# Design review: an antibody Fv against 2-amino-4-hydroxy-6-hydroxymethyldihydropteridine pyrophosphokinase

The target is bacterial 2-amino-4-hydroxy-6-hydroxymethyldihydropteridine pyrophosphokinase.

Target sequence: MKRQVIVAVVYLSIGSNMDDPEGSVAGAIGEILKDEGVELIGQGGYYETEPQGKLDQPWFVNTAVALKVDFSAGAALDKIKEIENKMGRKRSVKWGPRKIDIDIIFYDDLIVDTADLKIPHPLAAERRFVLRPLKDIDPDLTHPQLGKTVSELLNEIPEGRQRMRKIEAP

Starting Fv, numbered sequentially along each chain: VH: EVQLEQSGAELMKPGASVKISCKATGYDVTDFQMEWIKQRPGHSLEWIGEIDLEEGETYYNEKVKGKVTFTADASSNTAYMQLSSLTSEDSAVYYCARLHSSSGYWGQGTTLTVSS VL: DIELTQSPATLSVTPGDSVSLSCRASQSVVNNFHWYQQKSHESPRLLIKYASKLDSGIPSRFSGSGSGTDFTLSINSVETEDFGVYFCQQLQSSPTTFGGGTKLDIK

The two are predicted to dock like this:
């Protein structure tokens, strides 16, 4: 039986605020690229970003990648969860926070809204740390539900909110 | 290698305006935010603000509101800081810098003396 | 604005002495806290980032510790090249702010 041919573009947001955040984010990309069904076709800049919600925590390092994949959105989620689990375990901290966060932002123009998977990511349009690295990849990338580009969405975030600073790639 | 080269020392009269330049080499000035820092003699460093050319945004310390304007020229790879309505309190060394948690690059400093 | 208070203002030592410089923040800066060295007629030089990580090329006799509000820069066996002024900085909250400095002088 022939495998069905899938060719899709997946946009991921990747972040860390633990230990060596730059190294952790770069390492996560390395783990993602070990999969033979994945081709890196774009990468955003690296940014130091202000924490959201809980202000008494370290700043994050965030980036984004665009991947050409041969698997479904559901398989993408499973693979991401495996990588987060592999990298998020801390032997020195009993039940500490995750070392790495990987979120699916877009999978082509697909709209998915199930208990287990939401694409586009429900908070992406409001988060500078998601939108800014995506703009580096493709400023015309369009949110399939809102009909706005990442540039347009980024411009809608109030000035002085969600501070961030571009840094050199590790 | 990244280098930030600032314009030379300035001697100005009160009430005048001055424009200090910061030429970047080793990278495109539009790729990273540029910070401006003031250091008066016998005082600590004071953040004046930053310019983000890629986003088209400027951020100023509230203490310098209305005193300072940041600009840049991508074709010459140079950032500028203009100070207006100069007073003796503006006499200081001014630095341009790229400040971030991984490493920092600083200009050599520009001495501004405001004297009647 | 977050105020950073450095102590002592001046510290006189003989080469070979070990010293500690203190910086206290008016509110938590978690670990987004950095140390700079400034020698006479030079621009500041980054020494310690994220409270405790040495910047590339900085000698191992320098070390940093602390989190939240209380931070320490330690120099083990001061060398003649270490004399100058040391500043702390926080990048956790805007505007970024610097301490008043500690001058490390030869005794």

All structures and binding changes described here are computed predictions, not measurements.

## Step 1: heavy-chain F32Y/S102L

The model predicts impaired binding for F32Y/S102L relative to the starting design. In CDR-H1, Phe32 rests against target Lys166, Ile167 and Glu168, while Ser102 in CDR-H3 only grazes target Ile167. The variant cannot be placed reliably on the target, so contacts do not show whether the added hydroxyl or the bulkier leucine is responsible. The starting design remains the current lead.

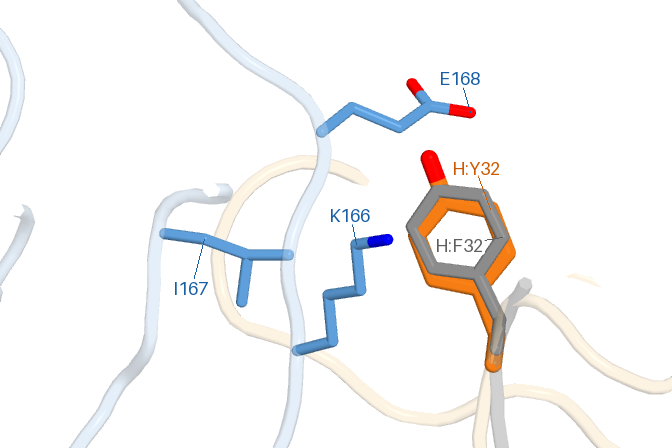
Heavy-chain F32Y, with the old side chain in gray, the new one in orange, and target Lys166, Ile167 and Glu168 in blue. These views use one predicted model apiece and draw its polar contacts as dashes; the discussion ignores those that don't recur across predictions.

## Step 2: heavy-chain D31E and light-chain Q92Y

This variant is predicted to be strongly destabilizing for binding. Light-chain Gln92 in CDR-L3 hydrogen-bonds to the backbone of target Leu55 and Gln57, and its own backbone bonds to target Trp59. Heavy-chain Asp31 in CDR-H1 hardly reaches target Lys166. No dependable pose emerges, but a rigid tyrosine ring probably cannot reproduce the glutamine's bonds to the target loop. Neither mutation is kept.

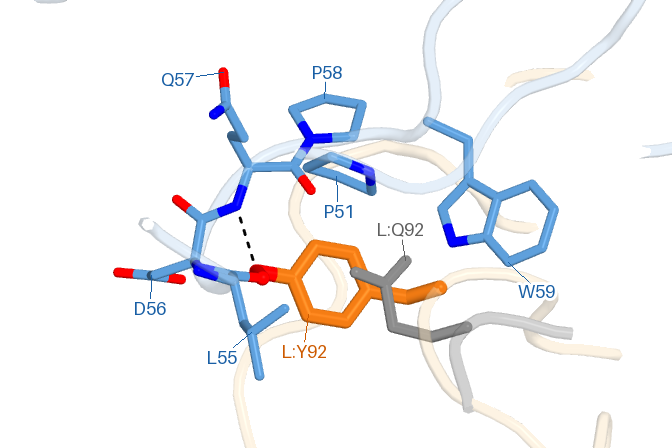
Light-chain Q92Y beside target Pro51 and the loop from Leu55 to Trp59.

## Step 3: light-chain S28T/S94Y

With S28T/S94Y, modelled target engagement is comparable to the current lead. Ser94 in CDR-L3 hydrogen-bonds to target Arg163, whereas tyrosine lies against target Trp59 and Arg163 and bonds to Arg165. Heavy-chain Tyr59 and light-chain Leu91 gain contacts with these arginines, but heavy-chain Glu50 loses its salt bridge to target Arg165. Position 28 in CDR-L1 contributes little in either form. Gains and losses appear to cancel, and the lead is unchanged.

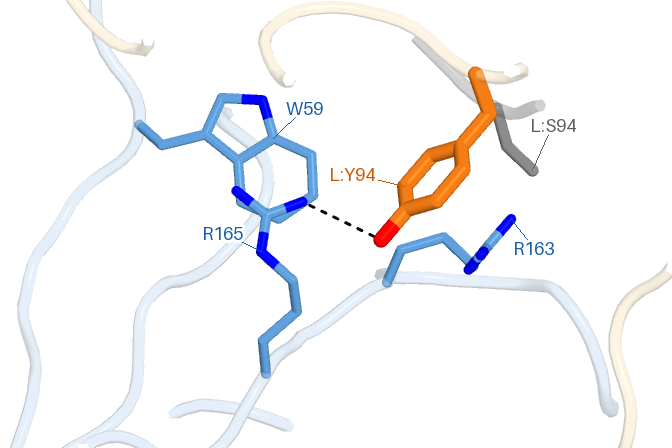
Light-chain S94Y with target Trp59, Arg163 and Arg165.

## Step 4: heavy-chain F32Y/E50W/Y59L

The predicted binding verdict for F32Y/E50W/Y59L is much worse. In CDR-H2, Glu50 pairs with target Arg165, and Tyr59 brushes target Gly160. Tryptophan removes the complementary charge and adds bulk, while F32Y again alters the ring beside target Lys166 to Glu168. Either could hurt, but with three mutations and no trustworthy pose, the cause is unresolved. All three are dropped.

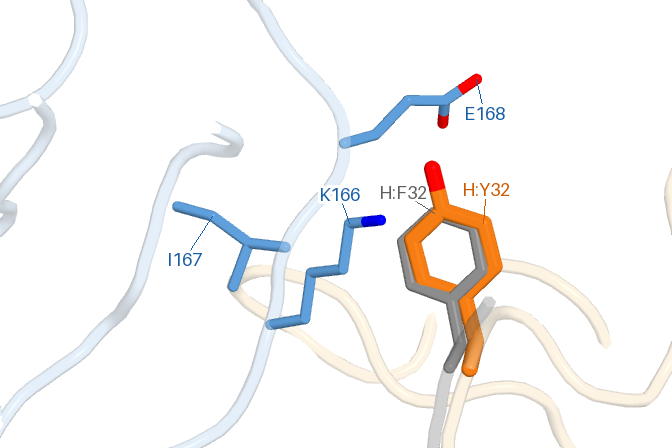
Heavy-chain F32Y against target Lys166, Ile167 and Glu168.

## Step 5: heavy-chain Y59W/H100N/S102R

The model predicts improved binding for Y59W/H100N/S102R. All three original residues make only marginal contact. In CDR-H2, Trp59 now packs against target Gly160 and Arg163. In CDR-H3, Asn100 meets target Arg165 and Ile167 and hydrogen-bonds to the Lys166 backbone, while Arg102 lies on target Ile167 and forms salt bridges with Glu22 and Glu48.

Heavy-chain Ser103 also gains a hydrogen bond to target Glu168, although heavy-chain Glu50 loses its bridge to target Arg165 and light-chain Tyr50 its bond to target Glu48. A long cation plausibly suits this acidic patch, but no single mutation can be credited. The variant becomes the current lead.

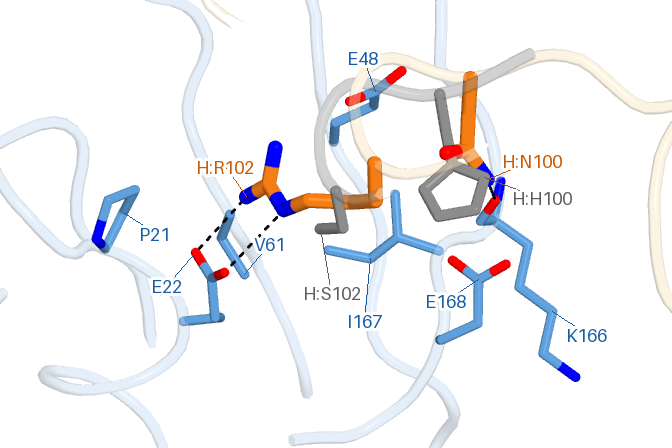
Heavy-chain H100N/S102R among target Glu22, Glu48, Lys166, Ile167 and Glu168.

## Step 6: heavy-chain S101R and light-chain V30F

This pair is computed to be stabilizing for binding. Heavy-chain Ser101 in CDR-H3 bonds to target Glu48 through both side chain and backbone. Arginine keeps the backbone bond, adds a salt bridge to target Glu22 and extends along Glu48, Val61 and Ile167. Light-chain Phe30 in CDR-L1 covers target Asp56, Gln57 and Pro58, as valine does.

Elsewhere, heavy-chain Glu54 gains a bridge to target Lys135, and heavy-chain Arg102 reaches target Glu168 and Pro170. Heavy-chain Asn100 loses contact with target Arg165, and light-chain Gln92 loses its bond to target Leu55. The new arginine's combination of charge and packing is a likely contributor, though the phenylalanine may also help. Both are carried forward.

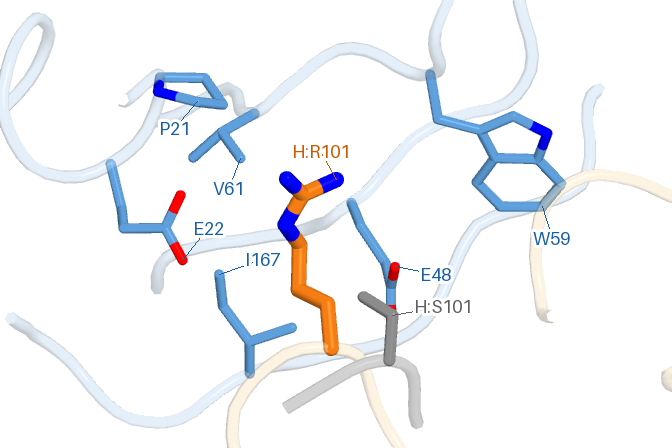
Heavy-chain S101R with target Glu22, Glu48, Val61 and Ile167.

## Step 7: heavy-chain D31E and light-chain Y50F

Predicted engagement with these mutations is similar to the current lead. Light-chain Tyr50 in CDR-L2 hydrogen-bonds to and packs against target Glu22, which phenylalanine scarcely contacts. Heavy-chain Arg101 gains packing on that glutamate, perhaps compensating, while heavy-chain Glu54 loses its bridge to target Lys135. Heavy-chain Glu31 stays at the fringe of target Lys166, and its tolerance here points toward Q92Y as the problem in step 2. The lead stands.

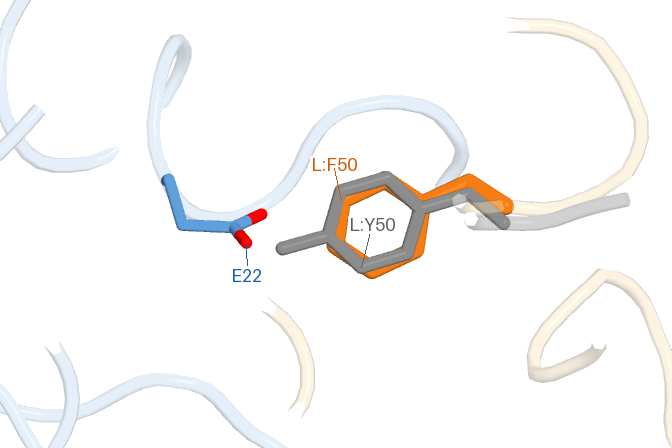
Light-chain Y50F next to target Glu22.

## Step 8: heavy-chain R98T/S103Y

The computed verdict on R98T/S103Y is weaker binding. Both CDR-H3 residues engage target Glu168, Arg98 through a salt bridge and Ser103 through a hydrogen bond. Threonine makes no lasting contact, and tyrosine offers only packing. Heavy-chain Phe32 also loses target Ile167 and Glu168, and heavy-chain Gln33 loses its bond to the target Lys166 backbone. New CDR-H2 contacts apparently fail to compensate, suggesting that target Glu168 needs polar partners. The pair is discarded.

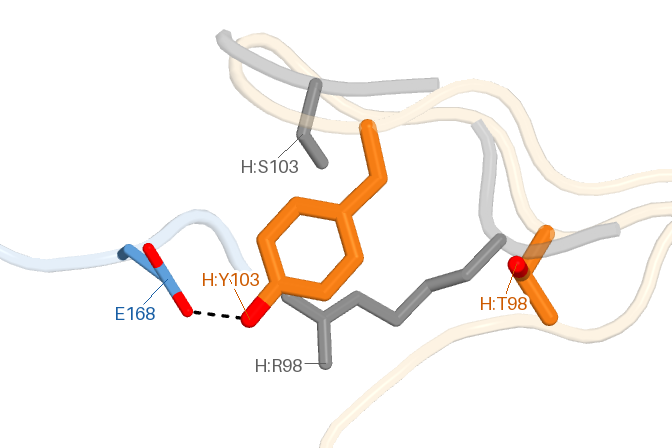
Heavy-chain R98T/S103Y around target Glu168.

## Step 9: heavy-chain E54D/R98K and light-chain N31D

The model predicts impaired binding for this combination. Heavy-chain Glu54 in CDR-H2 leans on target Arg132 and bridges to Lys135, whereas the shorter aspartate bridges only to Arg132. Heavy-chain Lys98 retains the salt bridge to target Glu168. Light-chain position 31 in CDR-L1 remains at the edge of target Asp19, now with a like charge. Repulsion or altered bridge geometry could matter, but the contacts do not clearly explain the loss. None is retained.

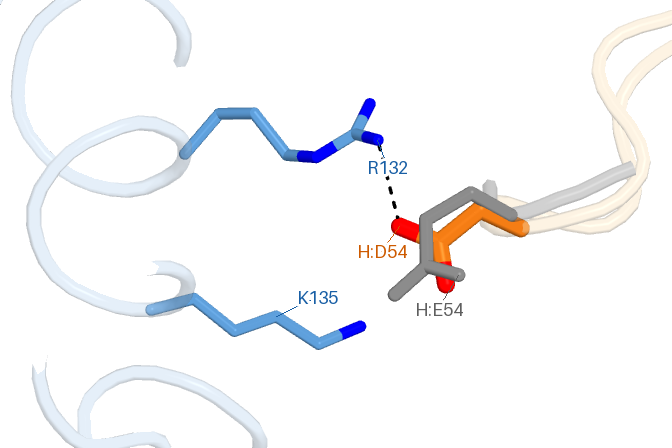
Heavy-chain E54D with target Arg132 and Lys135.

## Step 10: heavy-chain G56I/R98K/N100R

G56I/R98K/N100R is predicted to destabilize binding severely. In the lead, heavy-chain Asn100 sits against target Ile167 and hydrogen-bonds to Glu168 and the Lys166 backbone. Heavy-chain Arg98 pairs with the same glutamate, and Gly56 in CDR-H2 skims target Glu159. The variant has no reliable bound arrangement. Arginine may be too large for the asparagine's site, or replacing glycine may strain CDR-H2, and R98K remains a suspect. The lead is unchanged.

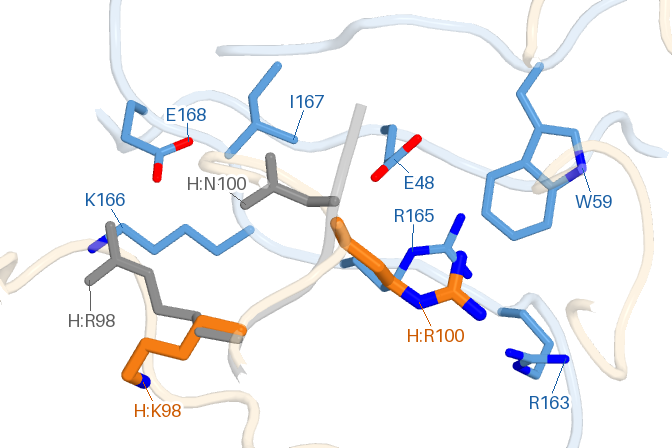
Heavy-chain R98K/N100R overlaid on the current lead's pose, with target Glu48, Trp59, Arg163 and Arg165 to Glu168.

## Step 11: heavy-chain E55W/G56R/R102I

E55W/G56R/R102I leaves expected engagement about level with the current lead. In CDR-H2, Trp55 gives up a salt bridge to target Arg132 but keeps packing on Arg132 and Leu154 and adds Arg128. Heavy-chain Arg56 remains peripheral. In CDR-H3, Ile102 touches target Glu22 and Ile167 but loses the Glu22 bridge and the Glu168 and Pro170 contacts.

Heavy-chain Glu54 picks up the bridge to target Arg132, and light-chain Tyr50 gains packing on target Pro21, which may balance the losses. The mutations are not adopted.

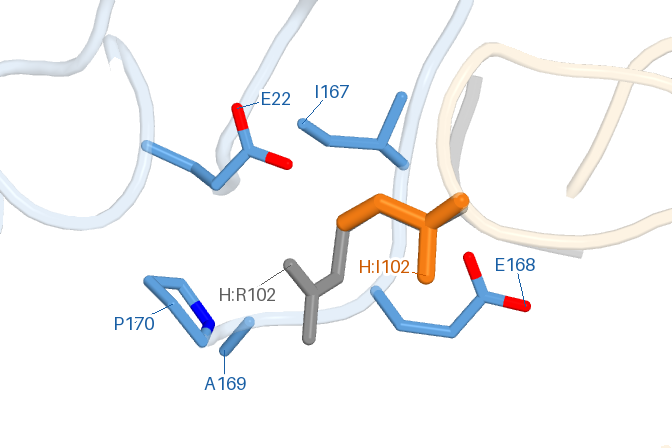
Heavy-chain R102I with target Glu22 and Ile167 to Pro170.

## Step 12: heavy-chain E57I/W59Y

The predicted verdict on E57I/W59Y is improved binding. In CDR-H2, Glu57 bridges to target Arg128, whereas isoleucine packs against target Glu159. Restoring heavy-chain Tyr59 preserves packing on target Arg163, so the tryptophan appears dispensable. Heavy-chain Gln33, Glu54 and Glu55 lose contacts with target Met164, Lys135 and Leu154, respectively.

The contacts alone do not account for the gain. Relief of repulsion is one possibility, since heavy-chain Glu57 sits close to target Glu159 in the starting design. This variant becomes the current lead.

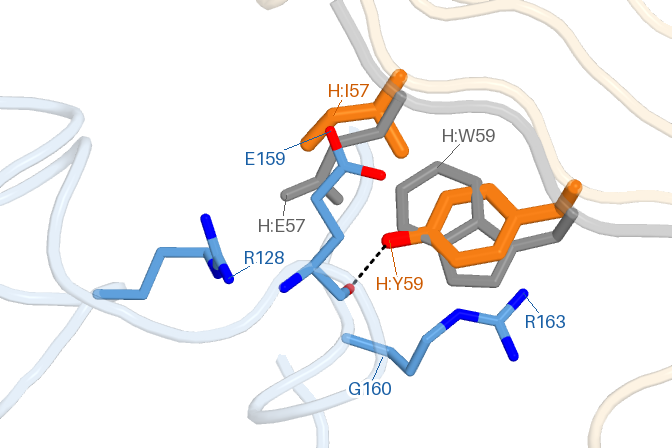
Heavy-chain E57I/W59Y with target Arg128, Glu159, Gly160 and Arg163.

## Step 13: heavy-chain Q33N and light-chain S94I/T96E

The model predicts stronger binding for this trio. In CDR-L3, Thr96 has no persistent contact, but glutamate forms salt bridges with target Arg163 and Arg165. Light-chain Ile94 replaces serine's hydrogen bond to target Arg163 with packing. In CDR-H1, Asn33 stays against target Arg165 while its hydrogen bond moves from the backbone of target Lys166 to that of Met164. Charge pairing with the arginines is an attractive explanation, although T96E is not tested alone. All three are carried forward.

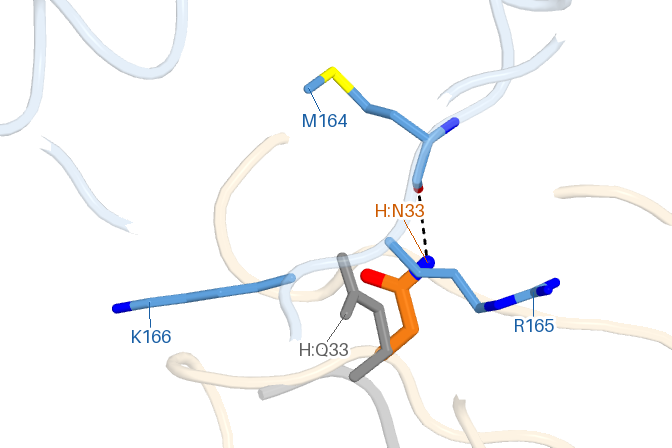
Heavy-chain Q33N beside target Met164, Arg165 and Lys166.

## Step 14: heavy-chain D31E/E54A and light-chain S93A

This variant is computed to be neutral for binding. Heavy-chain Glu31 turns a glancing contact with target Lys166 into packing and a salt bridge, perhaps too exposed to solvent to add much. Heavy-chain position 54 and light-chain position 93 in CDR-L3 only graze target Arg132 and Arg163, respectively, before and after, so the alanines probably remove little. The lead stands.

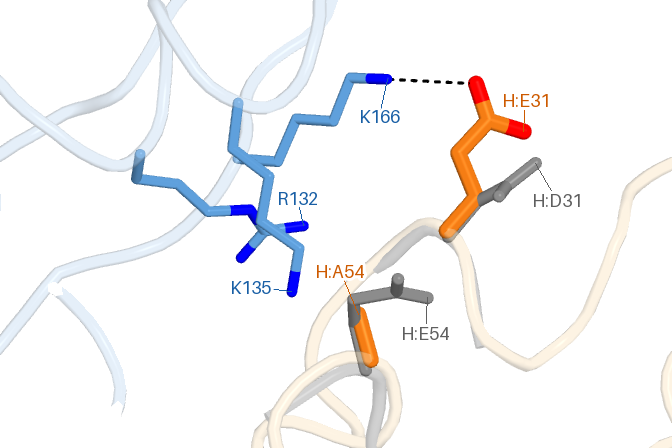
Heavy-chain D31E/E54A with target Arg132, Lys135 and Lys166.

## Step 15: heavy-chain L99I and light-chain I94L

Predicted binding holds steady with these two mutations. Heavy-chain position 99 in CDR-H3 hardly meets target Arg165 with either side chain, and light-chain Leu94 rests on target Arg163 as isoleucine does. Exchanging these isomers preserves size and hydrophobicity, consistent with the unchanged contacts. Neither is kept.

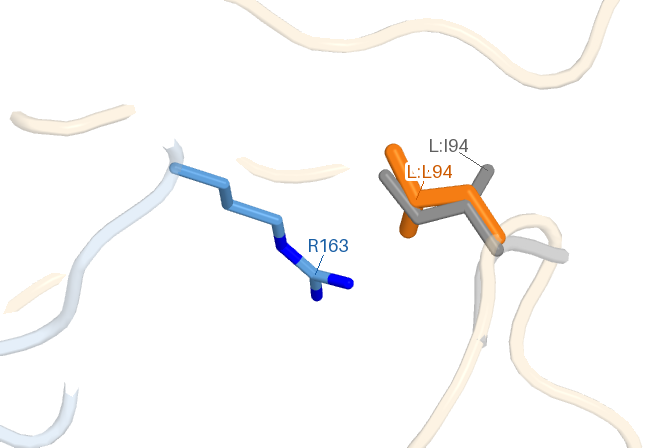
Light-chain I94L against target Arg163.

## The resulting design and what the target wants

The best design comes from step 13 and is predicted to bind far better than the start. It carries heavy-chain Q33N/E57I/H100N/S101R/S102R and light-chain V30F/S94I/T96E.

Final Fv: VH: EVQLEQSGAELMKPGASVKISCKATGYDVTDFNMEWIKQRPGHSLEWIGEIDLEEGITYYNEKVKGKVTFTADASSNTAYMQLSSLTSEDSAVYYCARLNRRSGYWGQGTTLTVSS VL: DIELTQSPATLSVTPGDSVSLSCRASQSVFNNFHWYQQKSHESPRLLIKYASKLDSGIPSRFSGSGSGTDFTLSINSVETEDFGVYFCQQLQSIPETFGGGTKLDIK

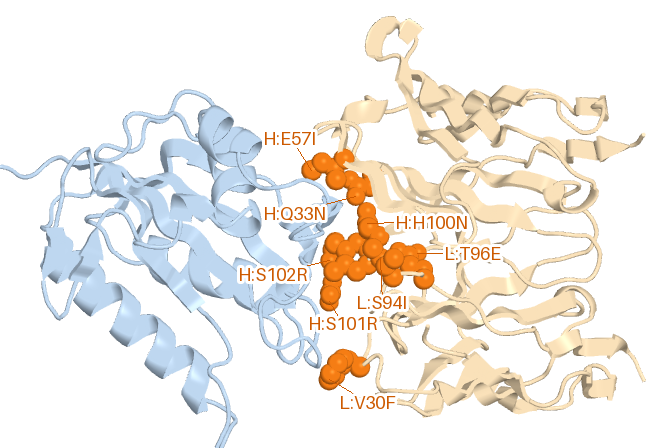
The whole final complex, with the target in pale blue, the binder in pale orange and side chains that differ from the start as orange spheres.

The predictions favor a basic, hydrogen-bonding CDR-H3 facing target Glu22, Glu48 and Glu168. Heavy-chain Arg101 and Arg102 supply both charge and packing, although isoleucine at 102 is tolerated in one combination. Heavy-chain Arg98, Asn100 and Ser103 give target Glu168 polar partners, while heavy-chain Phe32 and Asn33 line the target segment from Met164 to Glu168 with a ring and a small amide.

Around target Arg163 and Arg165, the predictions favor acids at heavy-chain 50 and light-chain 96, flanked by an aromatic at heavy-chain 59 and isoleucine or leucine at light-chain 94. Heavy-chain Glu55 pairs with target Arg132 and Lys135 but appears replaceable, and a nonpolar heavy-chain 57 seems to suit the vicinity of target Glu159. Light-chain Phe30 and Gln92 hold the target loop from Asp56 to Trp59 through packing and hydrogen bonds.

The predictions argue against replacing heavy-chain Arg98, against heavy-chain F32Y, and against bulky substitutes for heavy-chain Glu50, heavy-chain Asn100 or light-chain Gln92. Each of these cautions rests on combined mutations, so the individual effects remain inferences.